Student: The target is the carboxypeptidase-like regulatory domain-containing protein from Polyangium, and the binder is a nanobody.

Target sequence: MGKIRAAMVSLALVSIAPRAEAQDASLAGYVREAPSLRAVPAMTVRLLAPPGARQPEMLTLTNVQGQFRFSSLSPGSYMLEVLQGTHVVSREIVEVSGEATKDVIVRRVP

Starting nanobody, numbered sequentially along the chain: QVQLVESGGGLVQAGGSLRLSCAASGSLGKIYIMGWYRQAPGKQRELVAAITSDGIIAYADSVKGRFTLSRDNAKNTVYLQMNSLKPEDTAVYYCNVLRGGHYWGQGTQVTVSS

Predicted structure:
Amino acid sequence: MGKIRAAMVSLALVSIAPRAEAQDASLAGYVREAPSLRAVPAMTVRLLAPPGARQPEMLTLTNVQGQFRFSSLSPGSYMLEVLQGTHVVSREIVEVSGEATKDVIVRRVP
Amino acid sequence: QVQLVESGGGLVQAGGSLRLSCAASGSLGKIYIMGWYRQAPGKQRELVAAITSDGIIAYADSVKGRFTLSRDNAKNTVYLQMNSLKPEDTAVYYCNVLRGGHYWGQGTQVTVSS
Repeated sequence: MGKIRAAMVSLALVSIAPRAEAQDASLAGYVREAPSLRAVPAMTVRLLAPPGARQPEMLTLTNVQGQFRFSSLSPGSYMLEVLQGTHVVSREIVEVSGEATKDVIVRRVP
Repeated sequence: QVQLVESGGGLVQAGGSLRLSCAASGSLGKIYIMGWYRQAPGKQRELVAAITSDGIIAYADSVKGRFTLSRDNAKNTVYLQMNSLKPEDTAVYYCNVLRGGHYWGQGTQVTVSS
């Protein structure tokens, strides 16, 4: 008799609560240029969320150390783009869960 | 749609200063990057300075320490204070908003004579 209740409770709990409150994930990293691996400041970094996400696009800029950070993310697969001016110079799928990190190597073009 | 109105360009001697302004009209939404690009004759348009909607500012290396970007939150307006101008800063300066895609101003000429 208790086993039937446990089965129904586990189904309901899995579908509702944990995913709605898991927007504490983050993605951070560095942008460096090949071949020197020197930090690249002032690059636009765009993060595209999975379809149906509340915020489909997030934007930031690299600092003087080439660092970028996105906070308050739901776990999932994101497209990470780095732009030099208006040109996309890197595009990668990044899995985000918890505090994810991703370093990006770009080839800057004049 | 977003419309951008620039002002403040002109002719100045090397070592001088100019202040550009750009007012955005229309809806910027909550997530955008706004700033300035420049294009000299025969060159590609390059980023000068930009600010994110949450206040992160970045500068191109060639202008860092000489140019200052600021924003008036109430007016959706950005200002580029350009100090210690050099002939190499001569270009058409374009205001830009990135939000889904790029929105551009008409451009304002900055000419720095030696």

All structures and binding effects here are computed from models, and none has been tested in the laboratory.

Student: The first variant combines I33L in CDR1 with G100S in CDR3. How does it compare with the parent, the starting design?

Tutor: Predicted affinity decreases sharply, so the parent stays. I33 sits against L59 and L61 of the target, and the backbone of G100 hydrogen-bonds to E57. With both substitutions, the model finds no reliable placement. Leucine is as greasy as isoleucine, so side-chain shape may matter at 33, but the pair hides which change does the harm.

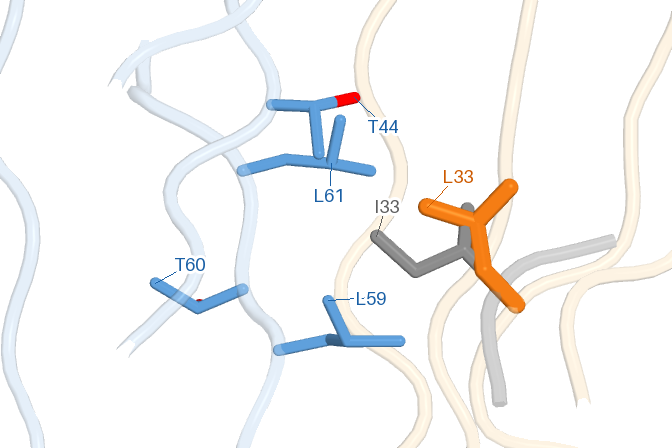
Close-up of I33L laid onto the earlier design's pose, with the old side chain gray, the new one orange and target residues T44, L59, T60 and L61 blue. Each close-up shows one of several predicted models, with close polar atoms joined by dashes; a bond that most other predictions lack is treated as absent in the text.

Student: On the same parent, what do I56F in CDR2 and R99K in CDR3 do together?

Tutor: They bring a large predicted loss. In the parent, I56 has only slight contact with T60 and L61, and R99 only grazes E57. The variant has no dependable pose. Lysine keeps the positive charge near acidic E57, so the bulk of phenylalanine may be the problem, though that remains a guess.

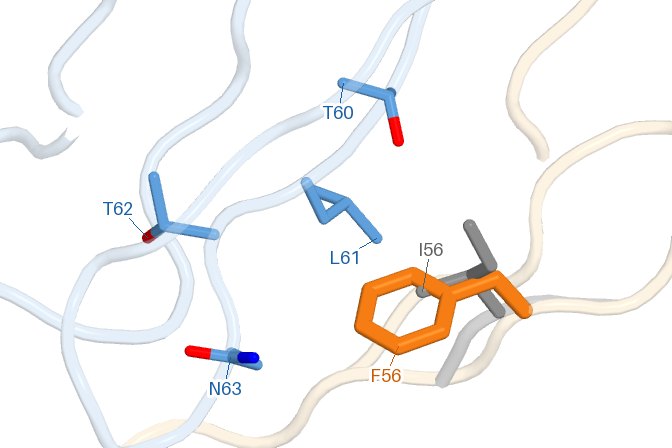
Close-up of I56F with target residues T60, L61, T62 and N63.

Student: Next, A58V in CDR2 is paired with R99Q in CDR3. What happens?

Tutor: The modelled interface deteriorates badly, and the parent is kept. A58 is a small residue resting on A42 and L61 of the target, while R99 lies at the edge of E57. Neither contact can be placed with confidence afterwards. Valine's extra size or glutamine's missing charge could be responsible.

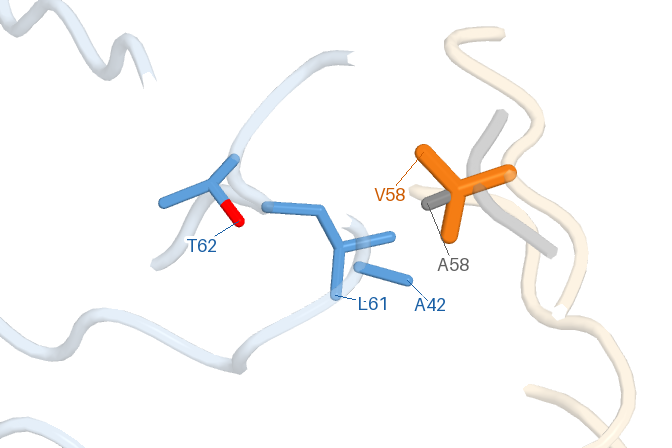
Close-up of A58V with target residues A42, L61 and T62.

Student: What about T52S in CDR2 with G100R in CDR3?

Tutor: Here predicted affinity increases by a large margin, and this variant becomes the new parent. S52 still touches T60 and L61, and the backbone of residue 100 still hydrogen-bonds to E57. The differences lie elsewhere: I33 now also meets T44, Y37 reaches T86 and D54 hydrogen-bonds to T60, while L47 loses A42. Those added contacts may account for the gain, but the two substitutions can't be credited separately.

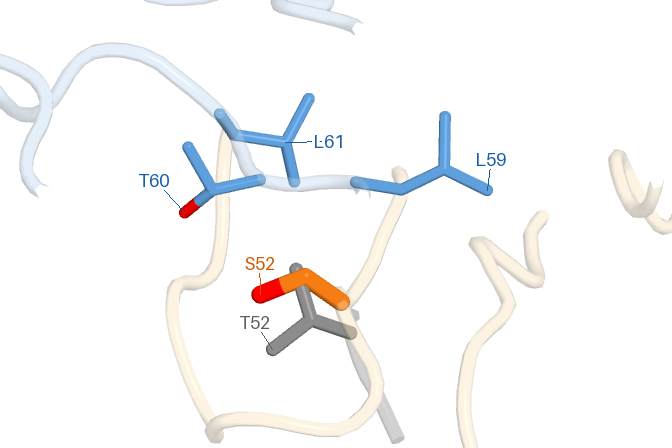
Close-up of T52S with target residues L59, T60 and L61.

Student: From that new parent, the next variant carries I33T in CDR1 and L98W in CDR3. Does it hold up?

Tutor: No, there is a steep predicted loss. I33 now lies against T44, L59, T60 and L61, and L98 rests on L59. The variant gives no trustworthy pose. Threonine is less greasy than isoleucine and tryptophan is much larger than leucine, so either could disturb this largely hydrophobic patch.

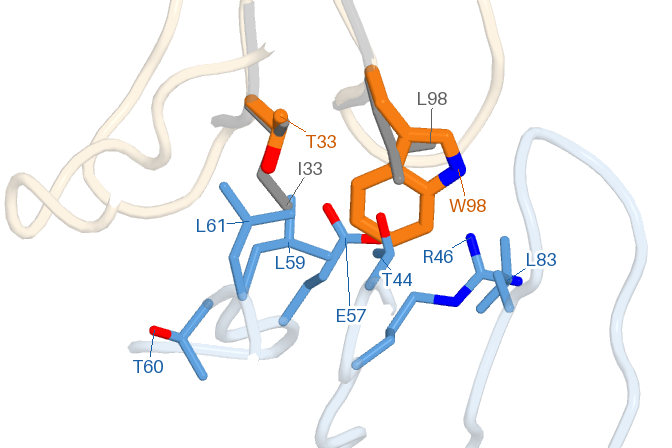
Close-up of I33T and L98W laid onto the earlier design's pose, with target residues T44, R46, E57, L59, T60, L61 and L83.

Student: Suppose the changes are gentler: I56V in CDR2 and L98V in CDR3, both still hydrophobic?

Tutor: Predicted affinity again drops sharply, leaving the parent in place. Yet V56 keeps L61 and adds N63, and V98 keeps L59. The one listed loss is Y37's contact with T86. These contacts don't really explain so large a fall. Valine's smaller size may leave the patch less well filled.

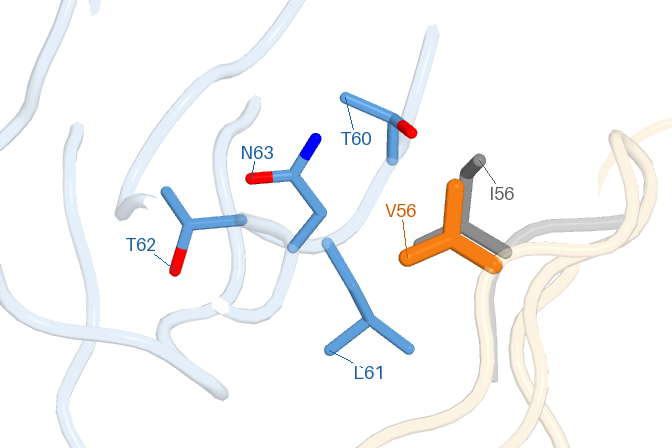
Close-up of I56V with target residues T60, L61, T62 and N63.

Student: Now two CDR1 substitutions, I31L and I33D. What is the prediction?

Tutor: The modelled interface deteriorates severely. In the parent, I31 touches M58 and L59, and I33 covers T44, L59, T60 and L61. Neither new side chain gets a confident position. Aspartate's charge is a poor match for the greasy surroundings of 33, a likely reason, although I31L isn't tested alone.

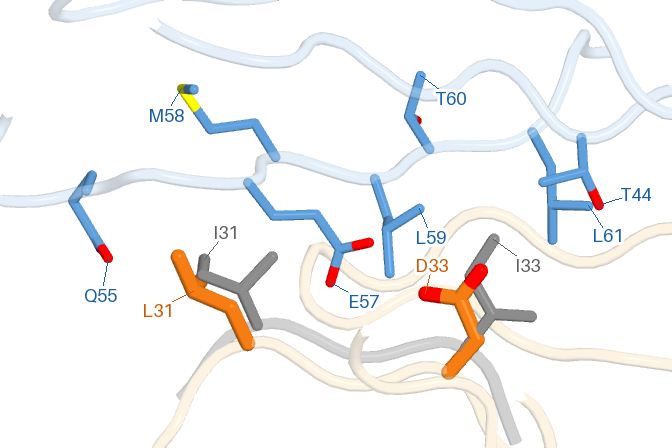
Close-up of I31L and I33D laid onto the earlier design's pose, with target residues T44, Q55, E57, M58, L59, T60 and L61.

Student: And acidic residues in CDR2, with I51E and I56D?

Tutor: That costs a great deal of predicted affinity, and the parent remains. I51 makes only marginal contact with L61, whereas I56 sits firmly against it. The variant's interface can't be modelled with confidence. Placing two negative charges near a leucine plausibly hurts, but their separate effects are unknown.

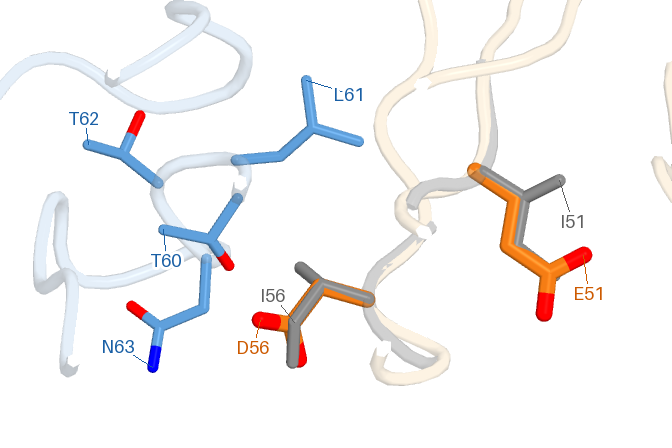
Close-up of I51E and I56D laid onto the earlier design's pose, with target residues T60, L61, T62 and N63.

Student: What if D54L in CDR2 comes with H102Y in CDR3?

Tutor: A large predicted loss follows. D54 hydrogen-bonds to T60 of the target, and H102 lies against T86; the model holds neither contact reliably in the variant. Leucine's side chain can't hydrogen-bond, which may matter, but the effect of tyrosine at 102 isn't separated from it.

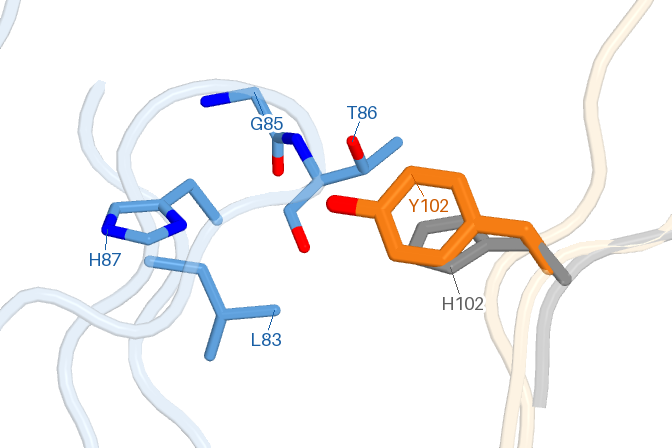
Close-up of H102Y laid onto the earlier design's pose, with target residues L83, G85, T86 and H87.

Student: Then Y59F in CDR2 and R99Y in CDR3, on the unchanged parent?

Tutor: Predicted affinity falls steeply. Y59 has only a light touch on A42, and R99 only a light touch on E57, so little direct contact is at stake. Even so, the variant lacks a credible pose. R99Y removes a positive charge near acidic E57, a possible cause that this pair can't confirm.

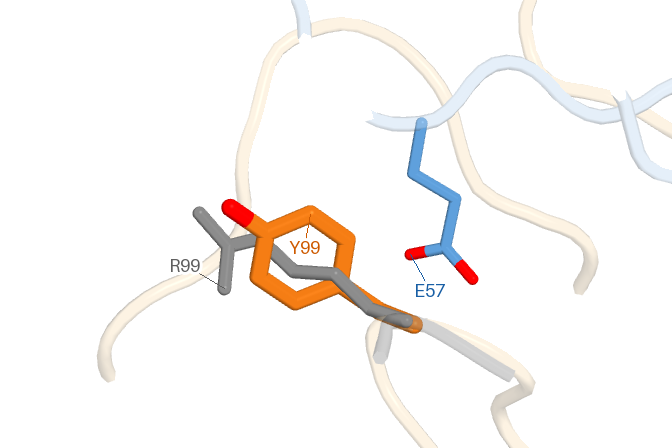
Close-up of R99Y with target residue E57.

Student: How does I33N in CDR1 fare with R100H in CDR3?

Tutor: Poorly: the modelled interface deteriorates by a wide margin, and the parent is retained. I33's contacts with T44, L59, T60 and L61 and the backbone hydrogen bond from R100 to E57 all lose a confident placement. Asparagine is polar where isoleucine is greasy, a plausible source of trouble.

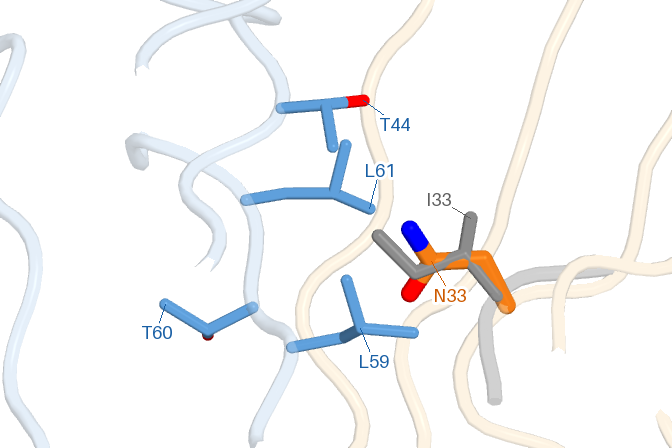
Close-up of I33N laid onto the earlier design's pose, with target residues T44, L59, T60 and L61.

Student: I33D returns, this time with D54A in CDR2. What is the outcome?

Tutor: Another heavy predicted loss. Aspartate again replaces the isoleucine facing T44, L59, T60 and L61, and alanine can't offer a side-chain hydrogen bond to T60. No firm pose emerges. Both changes look unfavorable on chemical grounds, but their shares can't be divided.

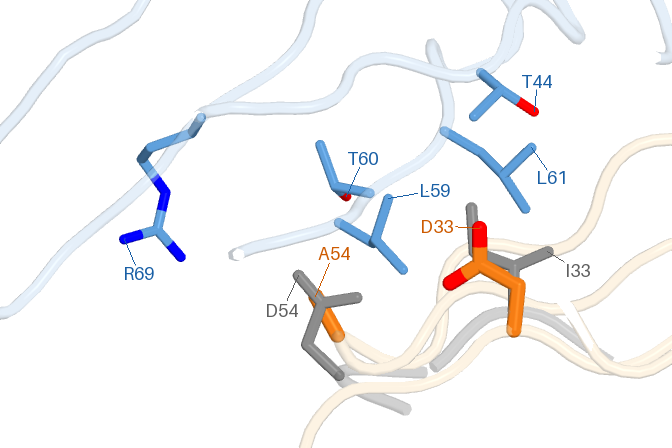
Close-up of I33D and D54A laid onto the earlier design's pose, with target residues T44, L59, T60, L61 and R69.

Student: What about S52T in CDR2, which restores the original threonine, alongside H102F in CDR3?

Tutor: Predicted affinity decreases plainly, though less drastically than in the other losing variants. T52 keeps T60 and L61, and F102 keeps T86 while adding L83. Elsewhere, I33 loses T60, Y37 loses T86 and D54 loses its hydrogen bond to T60. Those losses may outweigh the new contact; the parent stays with S52 and H102.

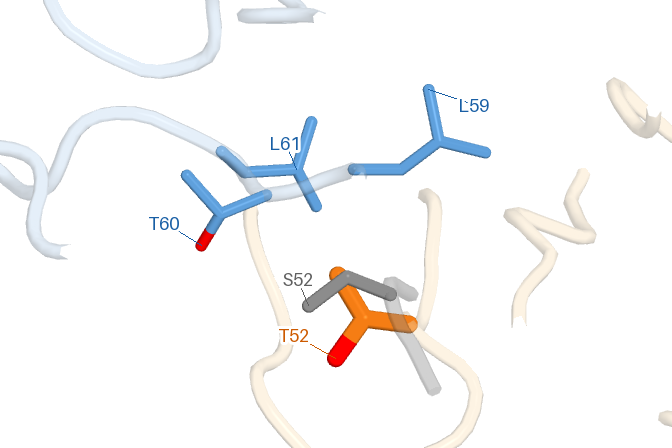
Close-up of S52T with target residues L59, T60 and L61.

Student: Next come Y32H in CDR1 and L98I in CDR3. Is this pair tolerated?

Tutor: It isn't, with a large drop in predicted affinity. Y32 only skims L59, while L98 rests squarely on it. The variant's contacts can't be placed confidently. Isoleucine is as hydrophobic as leucine, so the shape at 98 may count, unless Y32H is to blame.

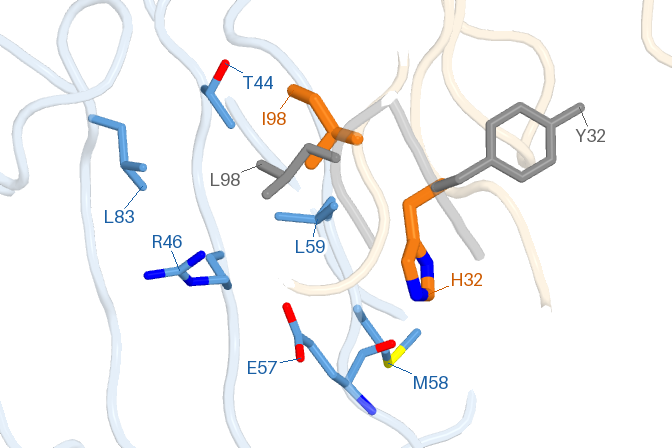
Close-up of Y32H and L98I with target residues T44, R46, E57, M58, L59 and L83.

Student: And I31E in CDR1 with L98A in CDR3?

Tutor: The prediction is far worse, so nothing carries forward. I31 covers M58 and L59, and L98 covers L59; both contacts lack a reliable model afterwards. Glutamate brings negative charge close to the target's E57, and alanine offers less greasy surface. Either could contribute.

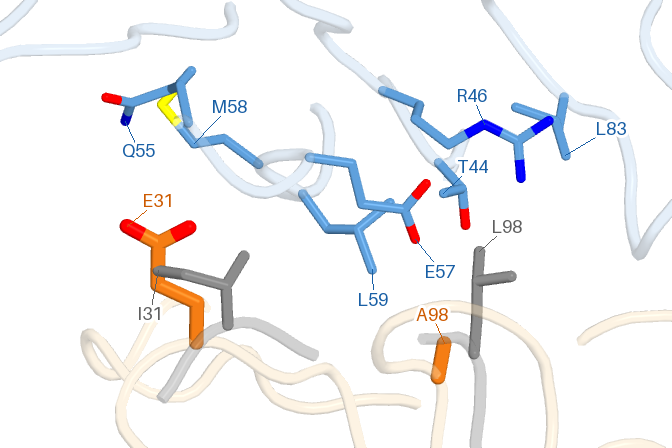
Close-up of I31E and L98A with target residues T44, R46, Q55, E57, M58, L59 and L83.

Student: Position 31 comes up again with I31H, joined by Y59F in CDR2. What now?

Tutor: There is a clear predicted gain, and this variant becomes the parent. H31 keeps M58, gives up L59 and picks up E57, while F59 still only brushes A42. Polar histidine may suit the acidic E57 better than isoleucine does. Since the substitutions arrive together, that credit is provisional.

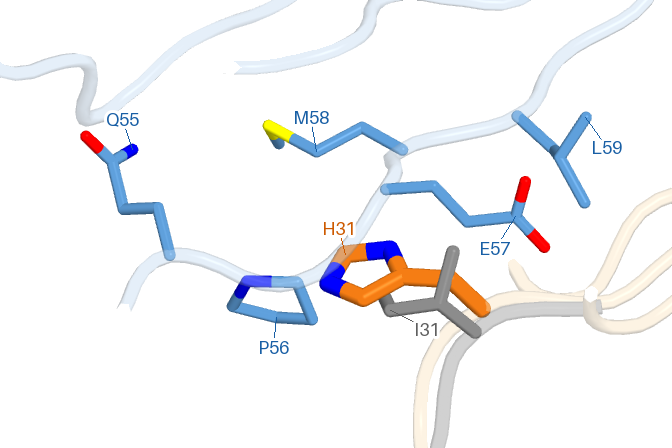
Close-up of I31H with target residues Q55, P56, E57, M58 and L59.

Student: On this newer parent, what do G101T and H102F do, both in CDR3?

Tutor: The modelled interface improves clearly, and both substitutions carry forward. Residue 101 has no steady target contact before or after. F102 keeps T86 and adds L83, and the backbone of R100 gains a hydrogen bond to R46. Phenylalanine's greasy ring is a reasonable match for L83, but G101T may also help.

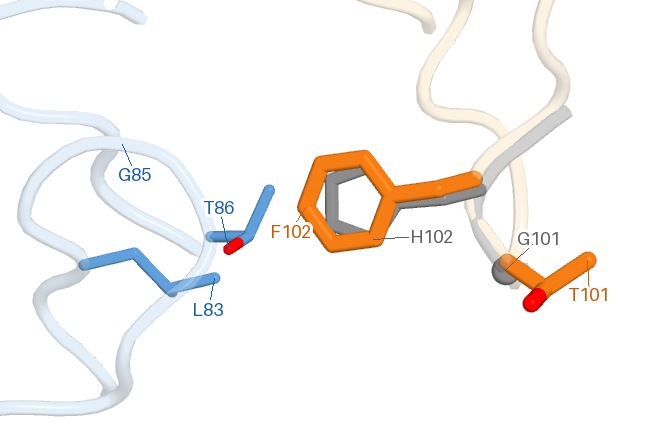
Close-up of G101T and H102F with target residues L83, G85 and T86.

Student: From here, H31R in CDR1 is tried with I51M in CDR2. Which way does it go?

Tutor: Sharply down in predicted affinity, and the parent stands. H31 touches P56, E57 and M58; R31 keeps P56 and M58 but not E57. M51, like I51, hardly meets L61. R100's backbone hydrogen bond to R46 also disappears. Positive charge alone evidently doesn't secure E57 in the model, and arginine's larger size may be a drawback.

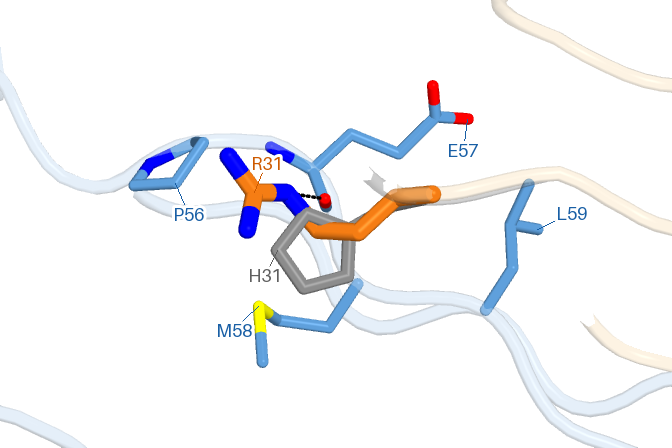
Close-up of H31R with target residues P56, E57, M58 and L59.

Student: Which design is the overall best, then?

Tutor: It is the parent of that last variant, carrying I31H, T52S, Y59F, G100R, G101T and H102F. Its predicted affinity is far better than the starting design's, and its modelled interface is confident.

Final design: QVQLVESGGGLVQAGGSLRLSCAASGSLGKHYIMGWYRQAPGKQRELVAAISSDGIIAFADSVKGRFTLSRDNAKNTVYLQMNSLKPEDTAVYYCNVLRRTFYWGQGTQVTVSS

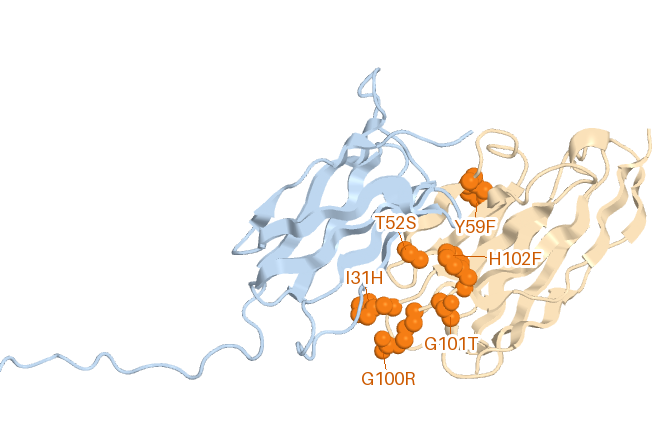
The whole final complex, with the target pale blue, the binder pale orange and the side chains that differ from the start shown as orange spheres.

Student: What does this target want from a binder?

Tutor: The predictions favor a hydrophobic center with polar contacts around it. I33 meets T44, L59, T60 and L61, and L98 meets L59. Keep both: every replacement tried there loses, even similar greasy ones, though always alongside another change. I56, against L61 and N63, and small A58, against A42 and L61, also look best left alone, with the same doubt.

Around that center, D54 should keep its hydrogen-bonding ability for T60. Serine is favored over threonine at 52, though neither swap is isolated. At 31, histidine beside P56, E57 and M58 looks best; leucine, glutamate and arginine all appear in losing pairs. At 102, an aromatic, greasy phenylalanine suits L83 and T86, but it wins with G101T and loses with S52T, so its context matters. At 100, arginine appears in the winning designs, where its backbone bonds to R46 and E57.

Avoid acidic side chains at 31, 33, 51 and 56, and be wary of replacing R99, even with lysine. All of this describes what the models prefer, with most effects still tangled in pairs.